# Designing a minibinder for a rice SKP1 component dimerisation domain-containing protein

The target is an SKP1 component dimerisation domain-containing protein from Oryza.

Target sequence: MAAAAEVPMVKLRGGDGVEFSVQARRLAELAPGFRWDLRAIESGDIYDIVQDYRMAVKRFKNATGVMLALRVQIVQAIFAARVQDLHTLGHLTRAAIGLDMKDLIDDCYKRMLEDHQMGPQEVQQFLQNVPGHL

Starting minibinder: SELPREGREILAFLRSRPGRRELVRAVRRTLDEVEAEVAAGVTPSPSFLIALAAATEASGDRGLQRRMKEVRDALA

A model of the two together, with the target as the first chain:
């Protein structure tokens, strides 16, 4: 059988009002149960970062030793490549909160505190003022 | 330019106490999983692949380096 395999796709609309297509399988993996808040995802770019993070770190759930060191290196690579400014970090953080991705929330807060020298009060005020979707 | 402080500490760790054999073992396990995912039609995270390739190079294991190249070529 030489039939080409098609990957099922779903169209989503981000908080910015723009449509983007995602693999149905990847979307289903993000939605354990009914408490997934898609409105927290501002754009397709933010969705891609969330999925990149989730897929990259899932195999390191209980990692220790060298495997934990690999997990840390991978997370740093994602942020260095995909999260280059505070605006993107803010929207990524809001997405992580809306999706209840505790490890991603922690990584995002660490970046705000360490790389942007924000105190805890500044972080809280910043996240409340990040533009939402329309 | 200079690596982030956490990144430099991680690289030193990977070369120092656990040794190259531990890194080879970790990379091999991870590559086994990635190859199985690719065979099942799952595309790994691009950022994950870049980081895994770097760890594979640091391992010095030519067999693993060859396998990593084949994975990247298959996904290109």
């Amino acid at each position: 059988m030489a039939a080409a395999a098609e990957v099922p796709m779903v169209k989503l609309r981000g908080g910015d009002g723009v449509e983007f297509s995602v693999q149905a399988r990847r979307l289903a993996e993000l939605a354990p149960g009914f408490r997934w808040d898609l409105r927290a995802i501002e754009s397709g770019d933010i969705y891609d970062i969330v999925q990149d993070y989730r897929m990259a770190v899932k195999r390191f759930k209980n990692a220790t030793g060298v495997m934990l060191a690999l997990r840390v290196q991978i997370v740093q690579a994602i942020f260095a490549a995909r999260v280059q400014d505070l605006h993107t970090l803010g929207h990524l953080t809001r997405a992580a909160i809306g999706l209840d991705m505790k490890d991603l929330i922690d990584d995002c807060y660490k970046r705000m505190l360490e790389d942007h020298q924000m105190g805890p009060q500044e972080v809280q005020q910043f996240l409340q003022n990040v533009p939402g979707h329309l | 330019s200079e690596l982030p402080r956490e990144g430099r500490e991680i690289l030193a760790f990977l070369r120092s106490r656990p040794g190259r054999r531990e890194l080879v073992r970790a990379v091999r396990r991870t590559l086994d999983e990635v190859e199985a995912e690719v065979a099942a039609g799952v595309t790994p995270s691009p950022s994950f692949l870049i980081a895994l390739a770097a760890a594979t190079e640091a391992s010095g294991d030519r067999g693993l380096q060859r396998r990593m190249k084949e994975v990247r070529d298959a996904l290109a």

All structures and binding effects here are computed, and only experiments could confirm them.

## The binder's first and third helices

The first design, F13Y+G19D+F48L, is expected to be a much stronger binder than the starting sequence. In helix 1, F13 lies against target V66 and A69, whereas Y13 meets A69 and Q73. The loop residue D19 grazes target V66. In helix 3, L48 keeps the phenylalanine's contacts with target A56, R59 and F60 but gives up I74. The pose also shifts, bringing binder E6 against target A77, E37 into a salt bridge with target R26, and the G41 backbone into a hydrogen bond with target Q23. No one change can take the credit, and all three pass into the parent, the best design so far.

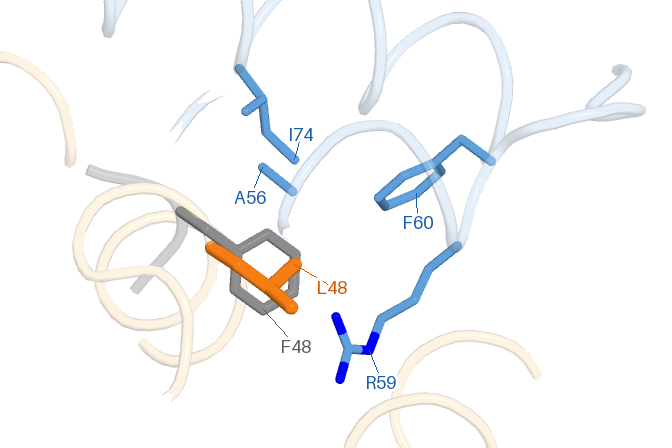
F48L beside target A56, R59, F60 and I74, with the old side chain in gray, the new one in orange and target residues in blue. Dashes in these pictures mark polar contacts in a single prediction; the text goes by what most predictions agree on, which may be fewer bonds.

With Y13F+S47P+L48F, the design is expected to be a weaker binder, so the parent stays. F13 touches the same residues as the tyrosine, and F48 trades target A56 for I74. P47 still rests on target I78, but proline has neither a hydroxyl nor a backbone NH, and the serine's hydrogen bonds to target D52 disappear. That is a plausible cost, though the binder's loop at 41–43 also loses contacts with target Q23 and R26.

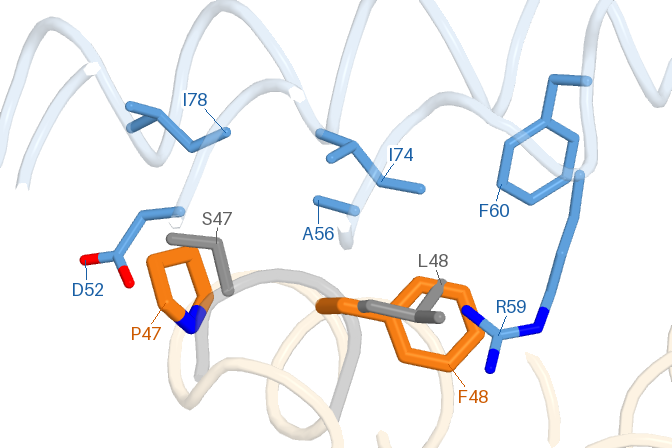
L48F and S47P with target D52, A56, R59, F60, I74 and I78.

L14I is expected to make a much weaker binder and is dropped. Binder L14, in helix 1, packs against target L70, while I14 finds no lasting partner. Isoleucine branches closer to the backbone and probably cannot reach as far. Distant contacts with target Q23 and R26 vanish too.

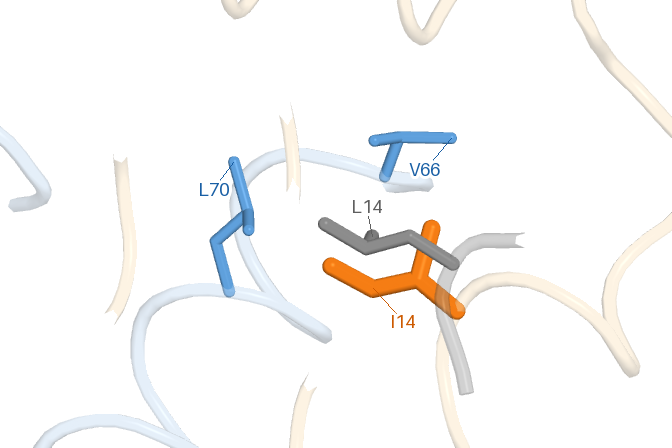
L14I near target V66 and L70.

## The loops and the start of helix 2

A much weaker binder is expected from A40H+V42K+T43I, which is discarded. In the parent, A40 ends helix 2 just touching target R25, V42 lies against R25 and R26, and T43 hydrogen-bonds to Q23 and R26. The new design cannot be placed reliably on the target. Lysine beside two arginines and the loss of threonine's hydroxyl are both suspects, but their effects cannot be separated.

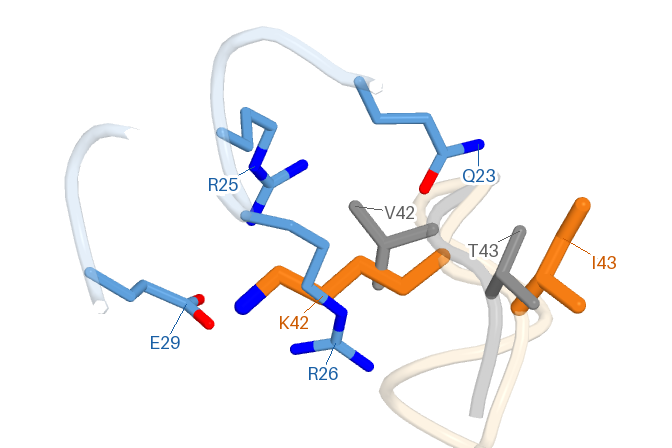
T43I and V42K, laid onto the parent's pose, with target Q23, R25, R26 and E29.

D19S is also expected to be a much weaker binder, and the aspartate stays. Binder D19 only brushes target V66, and serine makes no consistent contact. So small a difference does not explain so large an effect.

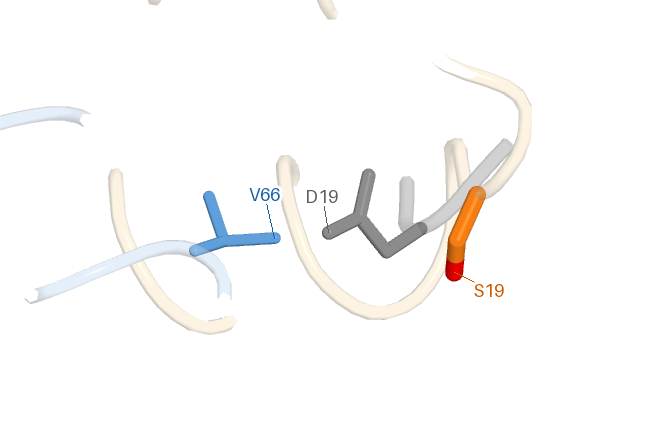
D19S near target V66.

At the same position, D19L is expected to give a weaker binder and is set aside. Leucine packs more fully against target V66, so extra nonpolar contact is not enough. Taken with the serine result, this suggests that aspartate's charge or its influence on the loop's shape matters.

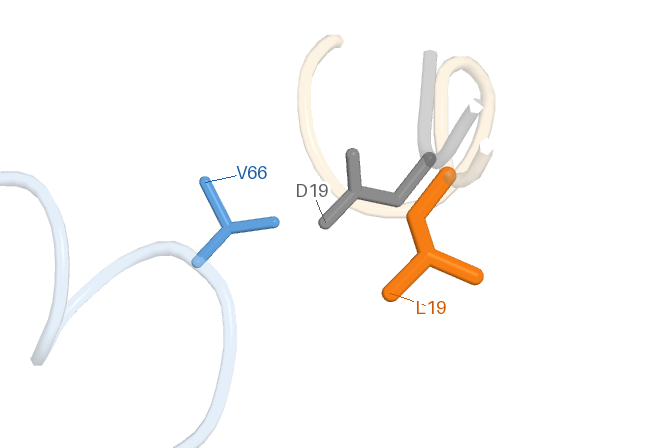
D19L beside target V66.

G41V is expected to bind about as well as the parent, which is kept. In the loop after helix 2, glycine's backbone hydrogen bond to target Q23 gives way to valine packing against target A4 and V7. The gain and loss may cancel.

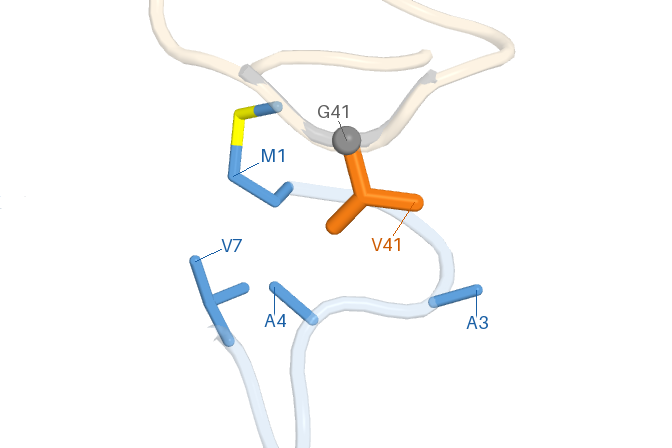
G41V with target M1, A3, A4 and V7.

For L23W, the expectation is a much weaker binder, and leucine is retained. Binder L23, early in helix 2, lightly touches target V66, whereas tryptophan covers V66, A69 and L70. The pose shifts, and although binder L48 gains target I74, binder E37, G41 and V42 lose contacts with target R26, Q23 and R25, respectively. The bulky ring seems to win local contact at the expense of the overall fit.

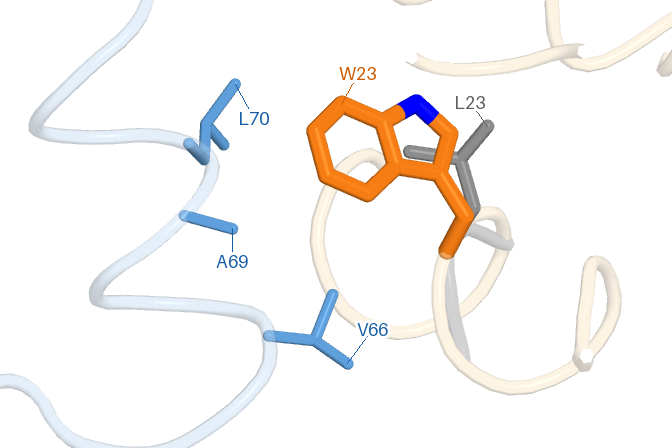
L23W with target V66, A69 and L70, the old binder laid onto the new pose.

## Along the target helix bearing Q73 and I78

E9R is expected to be a stronger binder. Binder E9, in helix 1, has no stable partner, but arginine hydrogen-bonds to target Q73 and Q76. Its long side chain and several hydrogen-bond donors probably suit these neighbouring amides. R9 joins the parent.

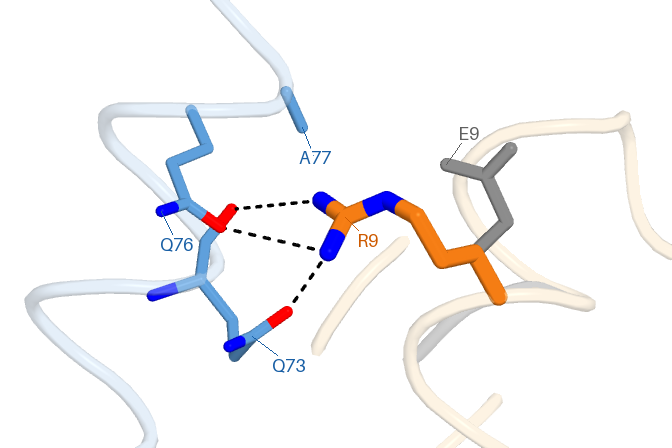
E9R with target Q73, Q76 and A77.

Next door, I10F is expected to yield a weaker binder and is not adopted. Isoleucine sits against target Q73, and phenylalanine adds A69 and L70. Meanwhile, binder E6 loses target A77, Y13 loses Q73 and L14 loses L70. The ring likely displaces its neighbours along helix 1.

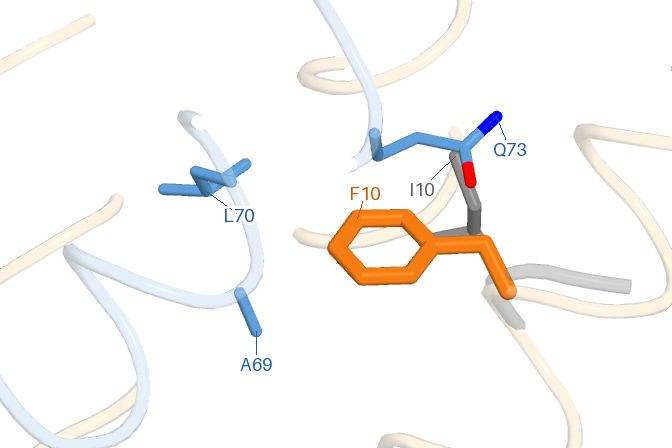
I10F with target A69, L70 and Q73, the old binder laid onto the new pose.

The combination R9K+E22D+A51I is expected to be a weaker binder, leaving the parent in place. K9 keeps the positive charge but not the hydrogen bonds to target Q73 and Q76. In helix 2, binder E22 lies against target G65 and V66 and hydrogen-bonds to the V66 backbone, while the shorter D22 only skims V66. In helix 3, I51 meets target I74 just as alanine does. Either loss of hydrogen bonding could be responsible.

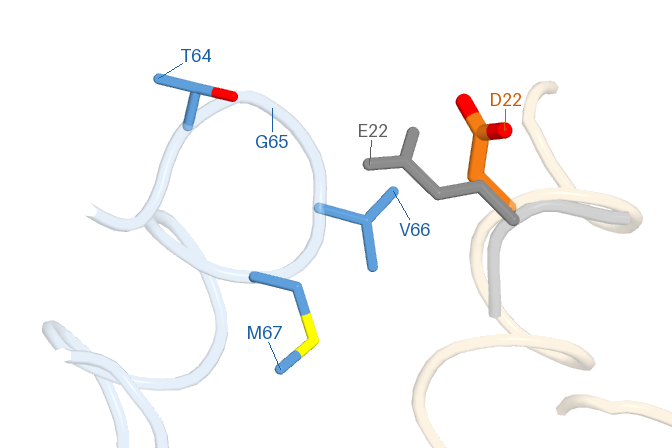
E22D with target T64, G65, V66 and M67.

R9L+D19Q+R29L is expected to be a much weaker binder and goes no further. In the parent, R9 bonds to target Q73 and Q76, D19 now rests against V66, and R29 in helix 2 grazes M67. No dependable pose emerges for this design. Leucine cannot make arginine's side-chain hydrogen bonds, but losing D19 is an equally plausible cause.

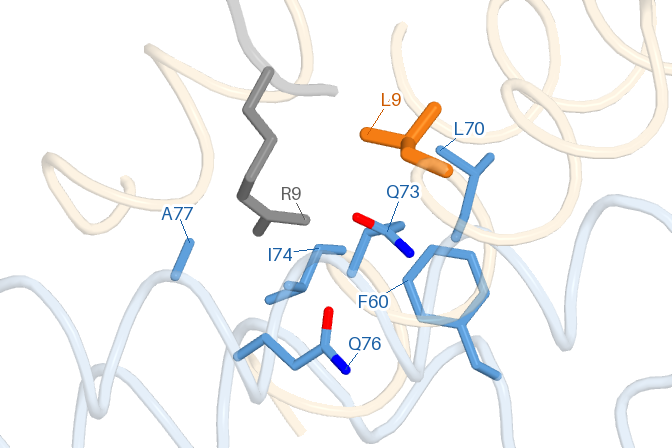
R9L, laid onto the parent's pose, with target F60, L70, Q73, I74, Q76 and A77.

S47R, too, is expected to be a much weaker binder, so serine remains. Arginine could in principle pair with target D52, yet it lies against A77 and I78, and the serine's hydrogen bonds to D52 are lost. Binder P46 also leaves D52, and T43 loses its backbone bond to target R26. Together with the proline design, this points to a need for a small hydrogen-bond donor here.

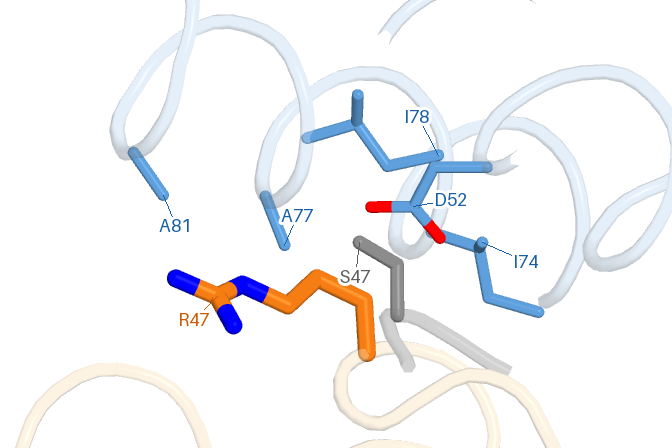
S47R with target D52, I74, A77, I78 and A81.

## Helix 2 and the loop that follows it

V42N is expected to produce a stronger binder. Valine merely packs against target R25 and R26, whereas asparagine hydrogen-bonds to R25. A neutral polar side chain appears to suit this positively charged patch, even though binder P46 loses its contact with target D52. N42 is carried into the parent.

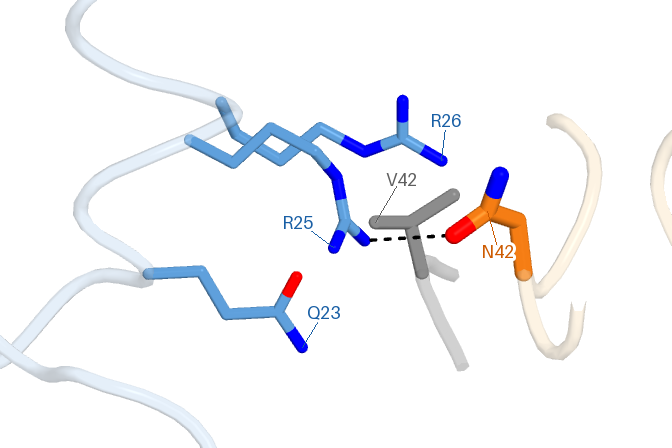
V42N with target Q23, R25 and R26.

From V38P, a weaker binder is expected, and the parent is unchanged. Neither residue has a lasting target contact, and binder N42 even gains packing against target R26, so the contacts do not account for the result. Proline may distort the end of helix 2.

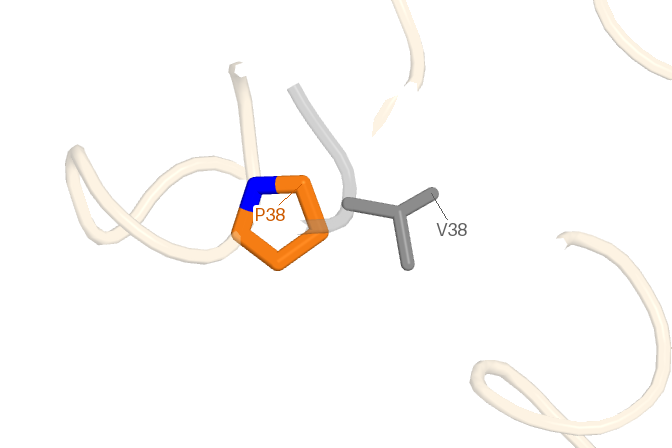
V38P, with no target residue close enough to be drawn.

L23N is expected to be a much weaker binder and is left out. In this parent, binder L23 packs against target V66, which asparagine hardly reaches. Since tryptophan also fares badly, the site seems to need both leucine's nonpolar character and its moderate size.

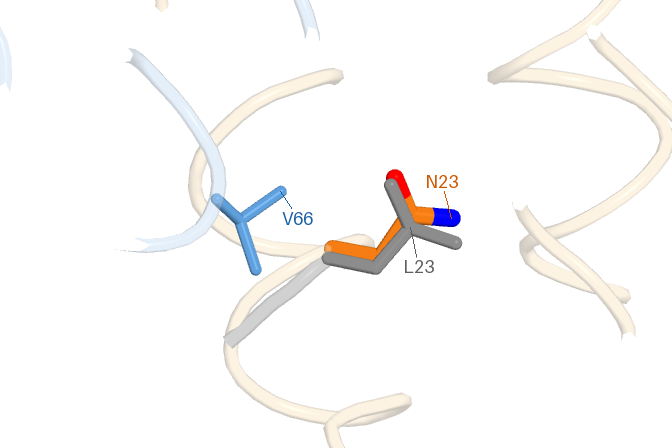
L23N beside target V66.

## What the target wants from a binder

The best design overall carries E9R+F13Y+G19D+V42N+F48L. It has a confidently modelled interface and is expected to be a much stronger binder than the starting sequence.

Final minibinder: SELPREGRRILAYLRSRPDRRELVRAVRRTLDEVEAEVAAGNTPSPSLLIALAAATEASGDRGLQRRMKEVRDALA

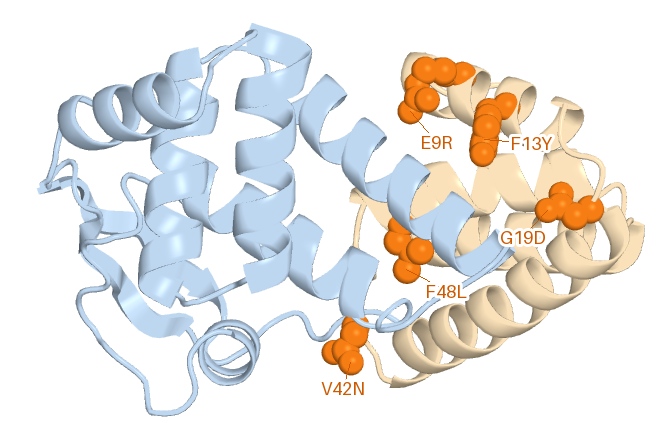
The final complex, with the target in pale blue, the binder in pale orange and the side chains that differ from the start as orange spheres.

The predictions favor closely fitted aliphatic side chains along the target's V66–Q73 stretch: binder L23 on V66, L14 on L70 and I10 on Q73. Binder Y13 also meets Q73, L48 covers target A56 and F60, and A51 meets I74, though none of these is tested alone.

Around this packing, they favor polar groups of the right reach: binder R9 for target Q73 and Q76, N42 for R25, and S47 for D52. Aspartate is preferred at binder position 19, for reasons the contacts leave unclear. In the final model, binder E22 also bonds to the target V66 backbone, T43 to R26 and S45 to D52, while E33 and E37 form salt bridges with target R59.

The predictions argue against large rings at binder positions 10 and 23, isoleucine at 14, asparagine at 23, proline at 38 and arginine at 47. Touching more of this target does not by itself improve predicted binding, particularly when it costs hydrogen bonds or packing elsewhere.